Editing a nanobody against a DUF6966 protein

The target is a DUF6966 domain-containing protein from Alteromonadales, and the sequence used may be a single domain of it. The site is a mostly helical surface that mixes charged, polar and hydrophobic side chains.

Target sequence: MKHDYGEYQAKLERMIDLLYSHNELHWANYFKKSAEFLSKGQPQKSIYHSLGAYGGMSSINDCLAFTGASEQDLKLGFQLRHELWLICKSKQSMLKRILEF

The binder is a nanobody with three binding loops, CDR1, CDR2 and CDR3, and it starts as: QVQLQESGGGLVQAGGSLRLSCAASGSTSRISAMGWYRQAPGKEREFVAGIRLVGSTDYADSVKGRFTISRDNAKNTVYLQMNSLKPEDTAVYYCAVDLFRGRGLPDPTTGDADYWGQGTQVTVSS

This is the structural model for those sequences.
């Protein structure tokens, strides 16, 4: 209750960290925008932006390879990709997004 | 490579206020957090305040309610507003930056950071 978005924030930060460490610059920069929405007190805009990564043919599901990553980092990266989607879906709310103005 | 430029230190009477600034330049795209540490003569450097890219903040207990950290992401600049200053706040204040490096998120209370400024003196007189 104190931190409705704490788990989302933590997974977002871990995702950005891992993406930069493996030179996945497109997706790292994409999710930095989600972090900036959070810093502005706009968690629903952040969540909707993050969910945008998962839609369409060129989504993070299609394009993220973690080329050259260790076995541990590959496993972590794909786990974080899935978990970030799950927490975004569980926390999205069109009504709350409208009220963020 | 990140370069840090602090400003805003000086001499102030107890009960007064100062605002420190720290501008980051160079390879700033990977900055995950910015913050402030301080070191008084003969003491270990201690964490004062930090702010992460997502906007969350942490403060040492000794400064909570008196100090406020904020960040201007467009300028890669962090600010420390220090109110109700006490002689115990006298120290060299260091700007510090952590990066996204794939090692997990740093614990700001450990006293370790990826880049450090040269420091700015804050002196609070009685």
């Amino acid at each position: 209750m104190k931190h409705d978005y704490g788990e989302y924030q933590a997974k977002l930060e871990r995702m950005i960290d891992l993406l930069y460490s493996h030179n996945e610059l497109h997706w790292a920069n994409y999710f930095k925008k989600s972090a900036e929405f959070l810093s502005k007190g706009q968690p629903q805009k952040s969540i909707y932006h993050s969910l945008g990564a998962y839609g369409g043919m060129s989504s993070i599901n299609d394009c993220l390879a973690f080329t050259g990553a260790s076995e541990q980092d590959l496993k972590l990266g794909f786990q974080l990709r899935h978990e970030l989607w799950l927490i975004c879906k569980s926390k999205q709310s069109m009504l709350k997004r409208i009220l963020e103005f | 490579q990140v370069q840090l430029q602090e400003s805003g230190g000086g001499l102030v009477q107890a009960g007064g206020s100062l605002r420190l600034s720290c501008a980051a330049s160079g390879s700033t795209s990977r900055i995950s957090a910015m913050g402030w540490y301080r070191q008084a003569p003969g003491k270990e450097r201690e964490f004062v305040a930090g702010i992460r890219l997502v906007g969350s903040t942490d403060y040492a207990d000794s400064v909570k309610g008196r100090f406020t950290i904020s960040r201007d992401n467009a300028k890669n600049t962090v600010y420390l507003q220090m109110n109700s200053l006490k002689p115990e706040d006298t120290a060299v204040y260091y700007c510090a930056v952590d990066l996204f490096r794939g090692r997990g998120l740093p614990d700001p209370t450990t006293g370790d950071a990826d880049y450090w400024g040269q420091g700015t003196q804050v002196t609070v007189s009685s």

All structures and outcomes here are computed predictions, and none has been confirmed by experiment. Residues are numbered sequentially along each chain, without an antibody numbering scheme. Each variant is made from and compared with the reference, the best design so far, and all edits are in the binder.

Q: How does S29L/V54R/S56R, spanning CDR1 and CDR2, compare with the starting design?

A: It is predicted to bind far worse. In the reference, binder Ser29 makes backbone hydrogen bonds to target Tyr20 and Lys32, Val54 nestles among target Gln9, Glu13, Ala35 and Leu38, and Ser56 hydrogen-bonds to that same glutamine. The variant has no reliable pose. A long, charged arginine plausibly overfills the space around position 54, though the other edits may contribute.

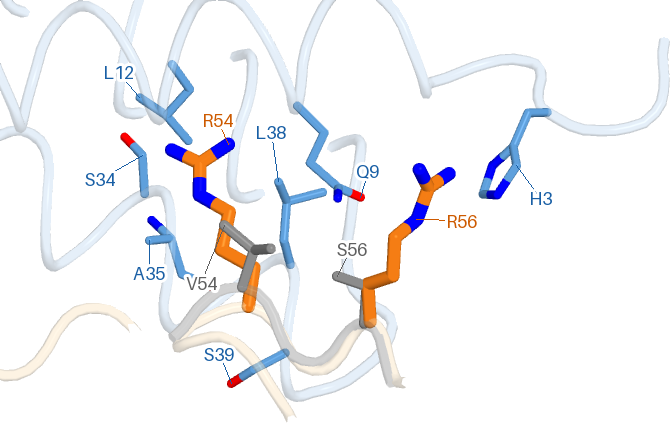
V54R and S56R are overlaid on the earlier pose near target Gln9, Ala35, Leu38 and Ser39, with old side chains gray, new ones orange and target residues blue. Throughout, dashed lines are the polar contacts of just the one model drawn; the description keeps to bonds found in a majority of the models.

Q: What is the effect of S29D/L53I/V54T, in the same loops?

A: The predicted effect is positive, and this variant becomes the reference. Binder Thr54 keeps valine's packing and its backbone bond with target Ser39, while adding a hydrogen bond to target Glu13. Binder Asp29 and Ile53 preserve their predecessors' contacts. Elsewhere, framework Asn73 gains a hydrogen bond to target Ser39, and binder Leu105 meets target Arg14. Threonine offers a hydroxyl on a valine-sized side chain, which suits a partly polar spot, but no edit is tested alone.

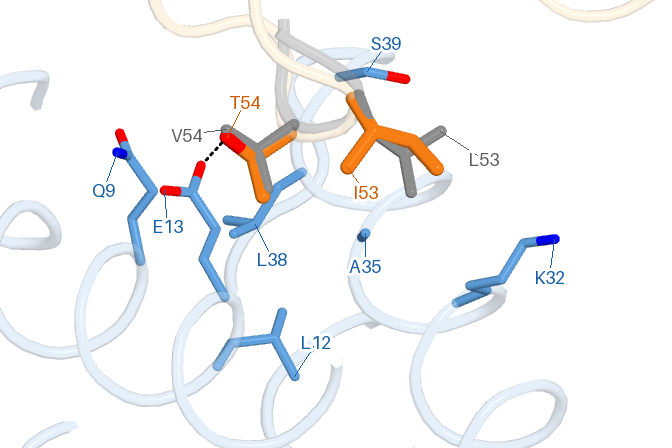
V54T and L53I are shown with target Gln9, Glu13, Lys32, Ala35 and Leu38.

Q: How does T54I/G102Y/L105K, in CDR2 and CDR3, fare?

A: It ranks far worse, and its placement on the target is uncertain. Isoleucine removes the hydroxyl of binder Thr54, tyrosine adds bulk where the Gly102 backbone bonds to target Asp17, and lysine brings positive charge close to target Arg14. Any of these could be responsible.

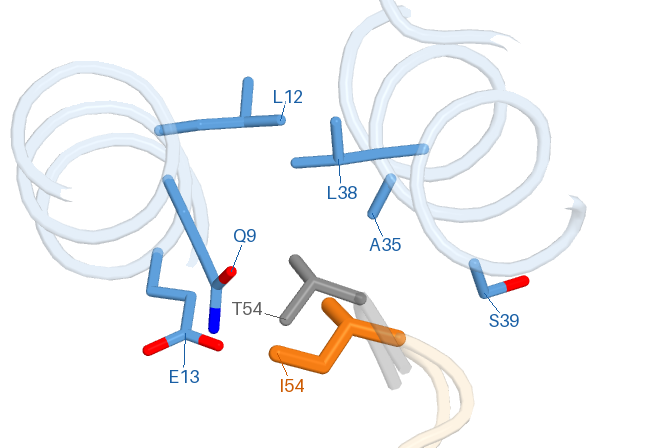
T54I is shown among target Gln9, Glu13, Ala35 and Leu38.

Q: What follows from D29A/R30K/R103E, in CDR1 and CDR3?

A: A much weaker binder is expected, with no dependable pose. In the reference, binder Arg30 lies against target Tyr20 and hydrogen-bonds to its backbone and to target Asn23, an arrangement lysine may not reproduce. Binder Arg103 only grazes target Asp17, but a glutamate there could repel that acid.

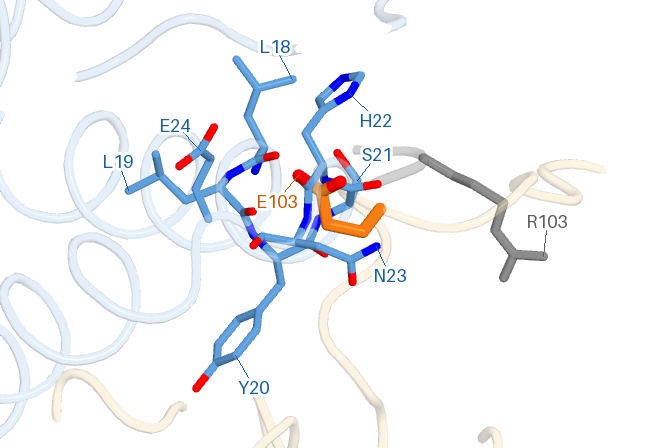
R103E is overlaid on the earlier pose near target Tyr20, Ser21, Asn23 and Glu24.

Q: What does S56I/F100Y do in CDR2 and CDR3?

A: The predicted effect is about neutral, so the reference stays. Binder Ile56 trades a hydrogen bond to target Gln9 for packing, while Thr54 picks up a bond to that residue. Binder Tyr100 keeps phenylalanine's contacts with target Ile16, Asp17 and Tyr20, and adds packing and a hydrogen bond with Glu13. Extra contacts need not improve a design.

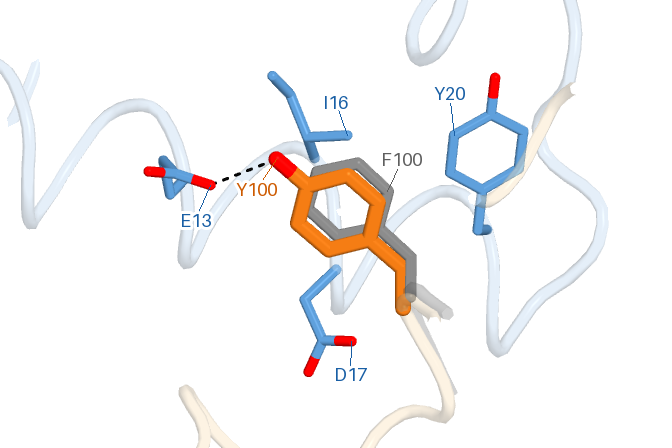
F100Y is shown with target Glu13, Ile16, Asp17 and Tyr20.

Q: Where does R30Q/I53V/T54R, in CDR1 and CDR2, rank?

A: It ranks far worse. No trustworthy pose emerges, so only the old contacts offer clues. Glutamine shortens the binder's reach toward target Tyr20 and Asn23, valine trims the side chain resting on target Lys32 and Ala35, and arginine may again crowd binder position 54.

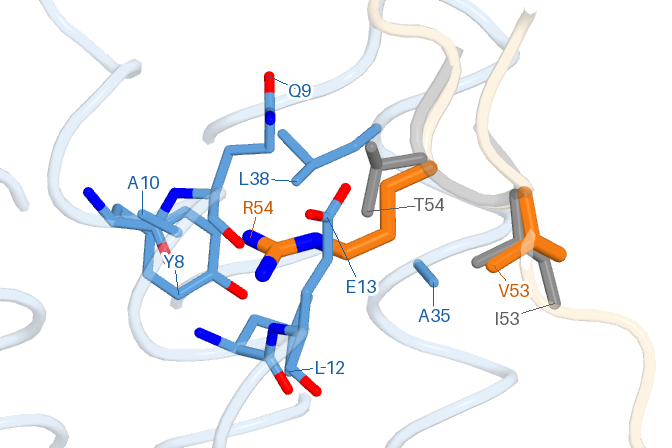
T54R and I53V are overlaid on the earlier pose beside target Gln9, Leu12, Glu13, Ala35 and Leu38.

Q: What happens with the neighbouring CDR2 edits I53H/T54F?

A: The variant is predicted to bind far worse and cannot be placed with confidence. Rings replace compact, branched side chains that both touch target Ala35. The loop probably lies too close to the helices to accommodate them, given the backbone-to-backbone bond between binder Thr54 and target Ser39.

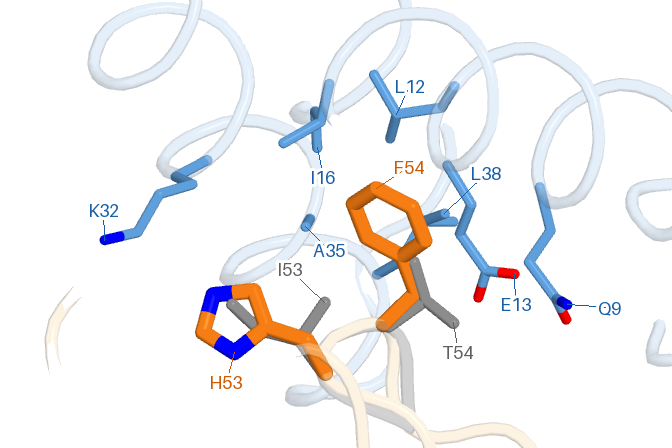
T54F and I53H are overlaid on the earlier pose near target Glu13, Ile16, Lys32 and Ala35.

Q: How does R30K/T54I/L105I, with an edit in each loop, compare?

A: The predicted effect is strongly negative, and the pose is unresolved. Lysine keeps the charge of binder Arg30 but lacks its flat, hydrogen-bonding guanidinium group. Ile54 cannot offer a hydroxyl to target Glu13, and Ile105 shifts the branch point of a side chain that rests on target Glu13 and Arg14. Precise shape seems to matter at one or more of these positions.

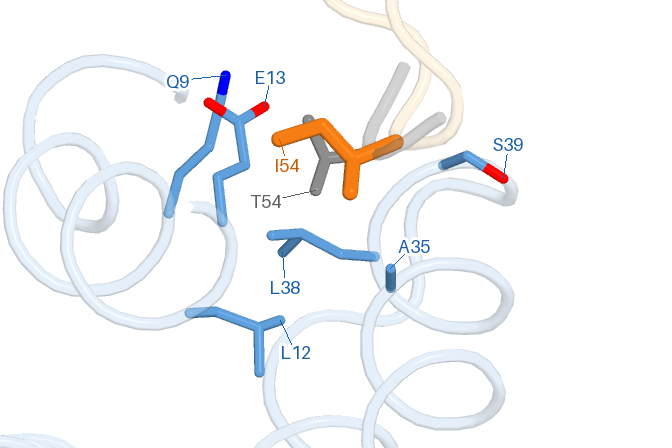
T54I is shown beside target Gln9, Leu12, Glu13, Ala35 and Leu38.

Q: What comes of D29S/T54V/T109R, which restores two starting residues and alters CDR3?

A: It ranks about the same, leaving the reference in place. Binder Ser29 bonds through its backbone just as aspartate does. Val54 keeps the packing but loses the hydrogen bond to target Glu13, and binder position 109 has no lasting contact either way. The threonine hydroxyl therefore looks dispensable, although Arg109 could be masking a cost.

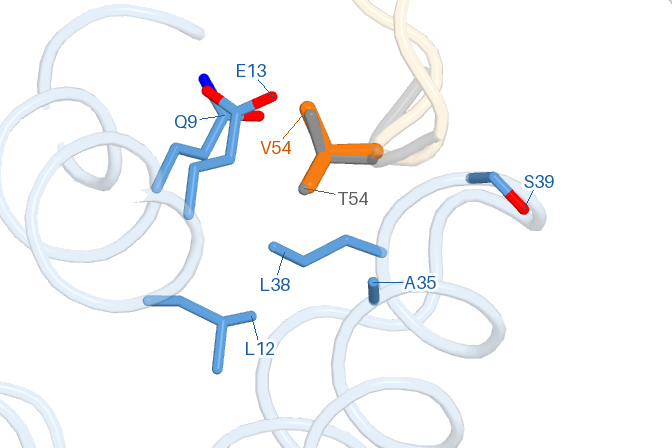
T54V is shown with target Gln9, Glu13, Ala35, Leu38 and Ser39.

Q: What is expected of T54R/G104H, in CDR2 and CDR3?

A: It is expected to be a far weaker binder, and no convincing pose is found. Arginine again replaces a small, closely packed residue. Histidine may also distort CDR3 where the backbone of binder Gly104 bonds to target Asp17.

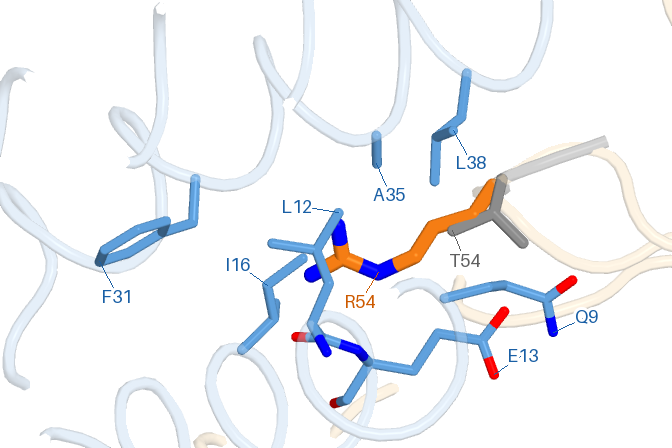
T54R is overlaid on the earlier pose among target Leu12, Glu13, Ile16, Phe31 and Ala35.

Q: How does S32A/T109R, in CDR1 and CDR3, fare?

A: It is predicted to bind better, and both edits are carried forward. Neither position touches the target consistently, before or after. Binder Arg52 actually loses packing against target Glu13, as does binder Leu105 against Glu13 and Arg14. The contacts do not explain the gain.

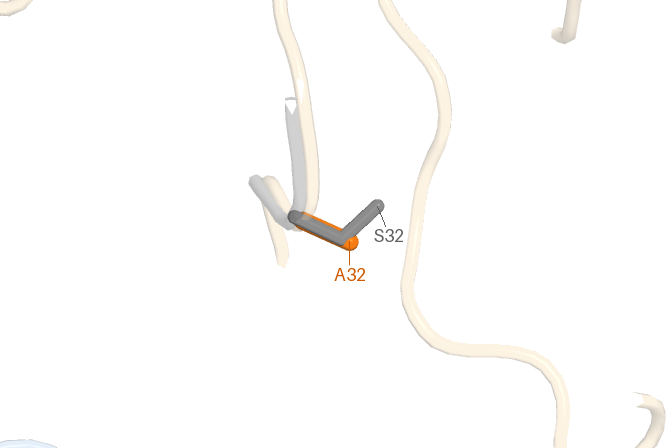
S32A is shown with no target residue near enough to draw.

Q: What is the effect of T54I/G55T/G102N, in CDR2 and CDR3?

A: The predicted effect is large and negative, with no reliable pose. Besides enlarging position 54, the variant replaces binder Gly55, which brushes target Ser39, and binder Gly102, which bonds to target Asp17. Glycine allows backbone angles that other residues resist, so either loop may lose its shape.

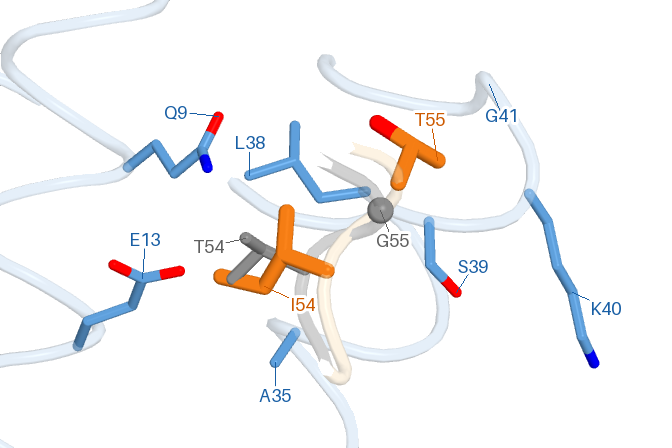
T54I and G55T are shown with target Gln9, Glu13, Leu38, Ser39 and Lys40.

Q: Where does D29E/F100Y/G104Y, in CDR1 and CDR3, rank?

A: It ranks worse. Binder Glu29 and Tyr100 retain the old contacts, but Tyr104 gives up glycine's backbone bond to target Asp17 and merely skims that residue and target Gln72. Binder Arg103 also loses its bond to Asp17. The hydrogen bond to target Gln9 passes from binder Ser56 to Thr54, and Leu105 regains packing against target Glu13. The disturbance around Asp17 is the likeliest cause.

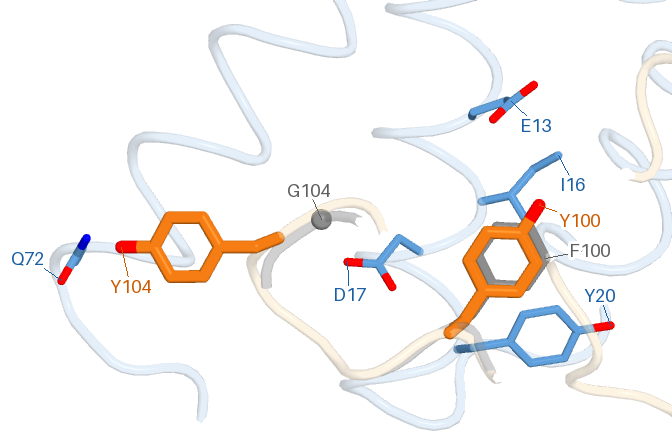
F100Y and G104Y are shown with target Ile16, Asp17, Tyr20 and Gln72.

Q: What does G102S/L105V do within CDR3?

A: A weaker binder is expected. Binder Ser102 loses the backbone bond to target Asp17, and the shorter Val105 loses leucine's faint touch on target Glu13. Binder Arg52 recovers its packing there, but Arg30 no longer bonds to target Asn23. Even a small side chain at position 102 may unsettle the loop, though its effect is not isolated.

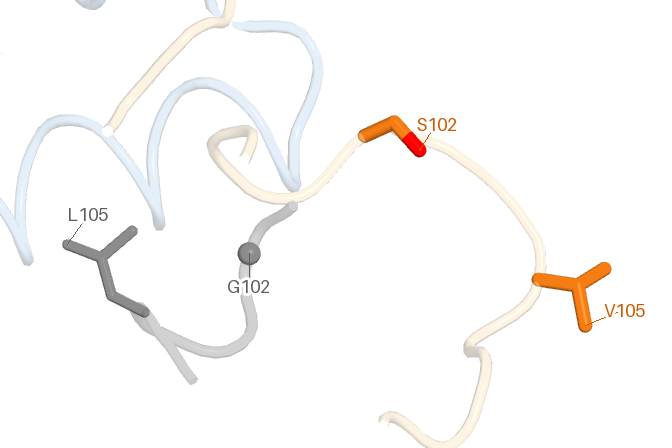
G102S and L105V are shown with the old binder overlaid on the new pose and no target residue near enough to draw.

Q: How does S56A/R103G/G111L, in CDR2 and CDR3, compare?

A: It ranks better and becomes the reference. Binder Ala56 loses the hydrogen bond to target Gln9, so that bond appears expendable. Binder Gly103 keeps the backbone bond to target Asp17, which needs no arginine side chain, and position 111 still makes no steady contact. With no new contact to account for the gain, a more favorable loop shape is only a possibility.

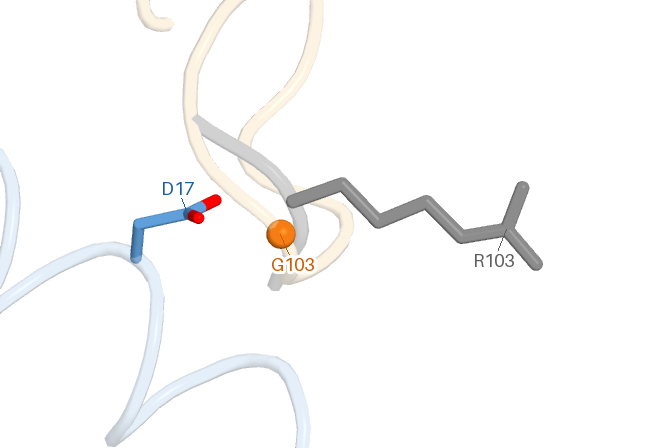
R103G is shown beside target Asp17.

Q: What follows from D98F/P108I/R109T, all in CDR3?

A: The predicted effect is positive, and these edits are kept, returning position 109 to threonine. None of the edited positions has a persistent target contact in either design. Binder Leu105 regains packing against target Arg14, while Gly103 loses its bond to target Asp17. The benefit may come indirectly through the loop's conformation, but the contacts leave it unexplained.

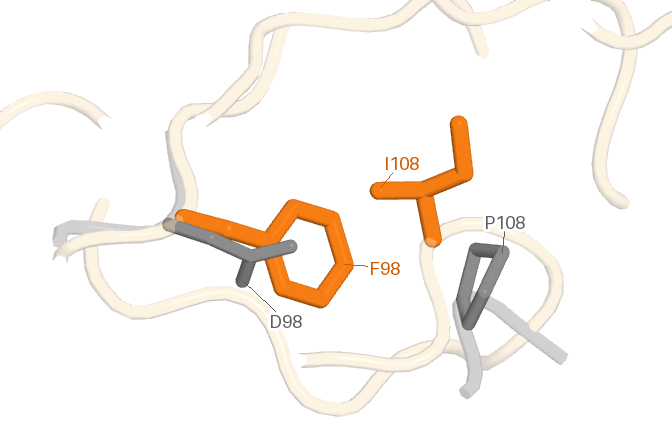
D98F and P108I are shown with no target residue near enough to draw.

Q: What is expected of G55N/G102P/L105Y, in CDR2 and CDR3?

A: It is predicted to bind far worse, despite new contacts. Binder Asn55 touches target Ser39 and hydrogen-bonds to its backbone, while binder Tyr105 adds a bond to target Gln9 and packing against Ala10. However, binder Pro102, which has no backbone amide hydrogen, loses the bond to target Asp17 and leans on Ser21 instead. Binder Thr54 also loses its backbone bond with target Ser39. The lost backbone bonds probably outweigh the additions.

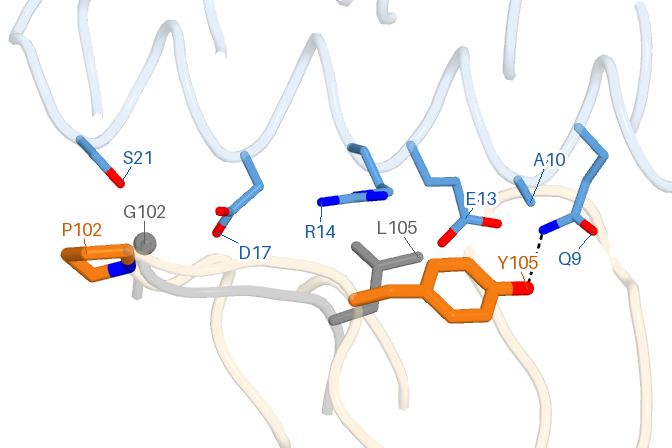
L105Y and G102P are shown with target Gln9, Ala10, Glu13, Arg14, Asp17 and Ser21.

The best design overall is the reference produced by D98F/P108I/R109T. It differs from the start by S29D/S32A/L53I/V54T/S56A/D98F/R103G/P108I/G111L, is predicted to bind far better, and has a confidently modelled interface.

Final sequence: QVQLQESGGGLVQAGGSLRLSCAASGSTDRIAAMGWYRQAPGKEREFVAGIRITGATDYADSVKGRFTISRDNAKNTVYLQMNSLKPEDTAVYYCAVFLFRGGGLPDITTLDADYWGQGTQVTVSS

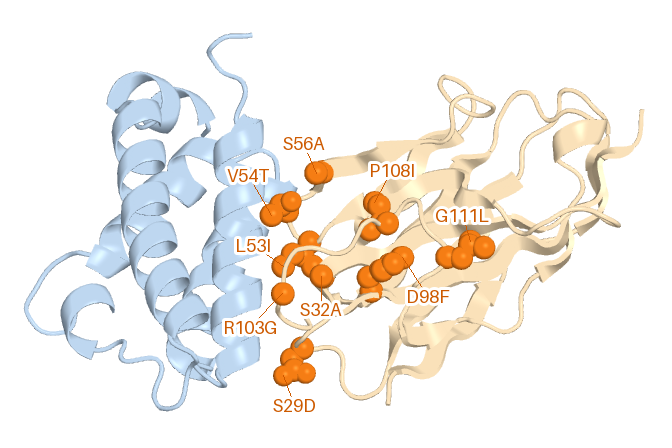
The whole final complex is shown with the target pale blue, the binder pale orange and side chains that differ from the start as orange spheres.

The predictions favor a binder that engages this target with all three loops. In CDR1, position 29 meets target Tyr20 and Lys32 through its backbone, with either serine or aspartate, while arginine at 30 supplies packing and a hydrogen bond to target Tyr20. In CDR2, Arg52 forms a salt bridge with target Glu13, an aliphatic residue such as isoleucine at 53 covers target Ala35, and a small threonine or valine at 54 fits against the helices. Framework Asn73 adds a hydrogen bond to target Ser39.

In CDR3, the predictions favor an aromatic ring at 100 against target Ile16, Asp17 and Tyr20, and leucine at 105 against target Glu13 and Arg14. Between them, the backbone of binder Arg101, Gly102 and Gly104 holds target Asp17. Edits outside the direct contacts are also worth exploring, since several accompany predicted gains.

The changes to avoid are anything larger than valine or threonine at binder position 54, side chains at 102 or 104, and replacement of Arg30 or Leu105. Every variant with such an edit ranks worse or far worse, although each carries other edits too, so these cautions rest on recurring patterns.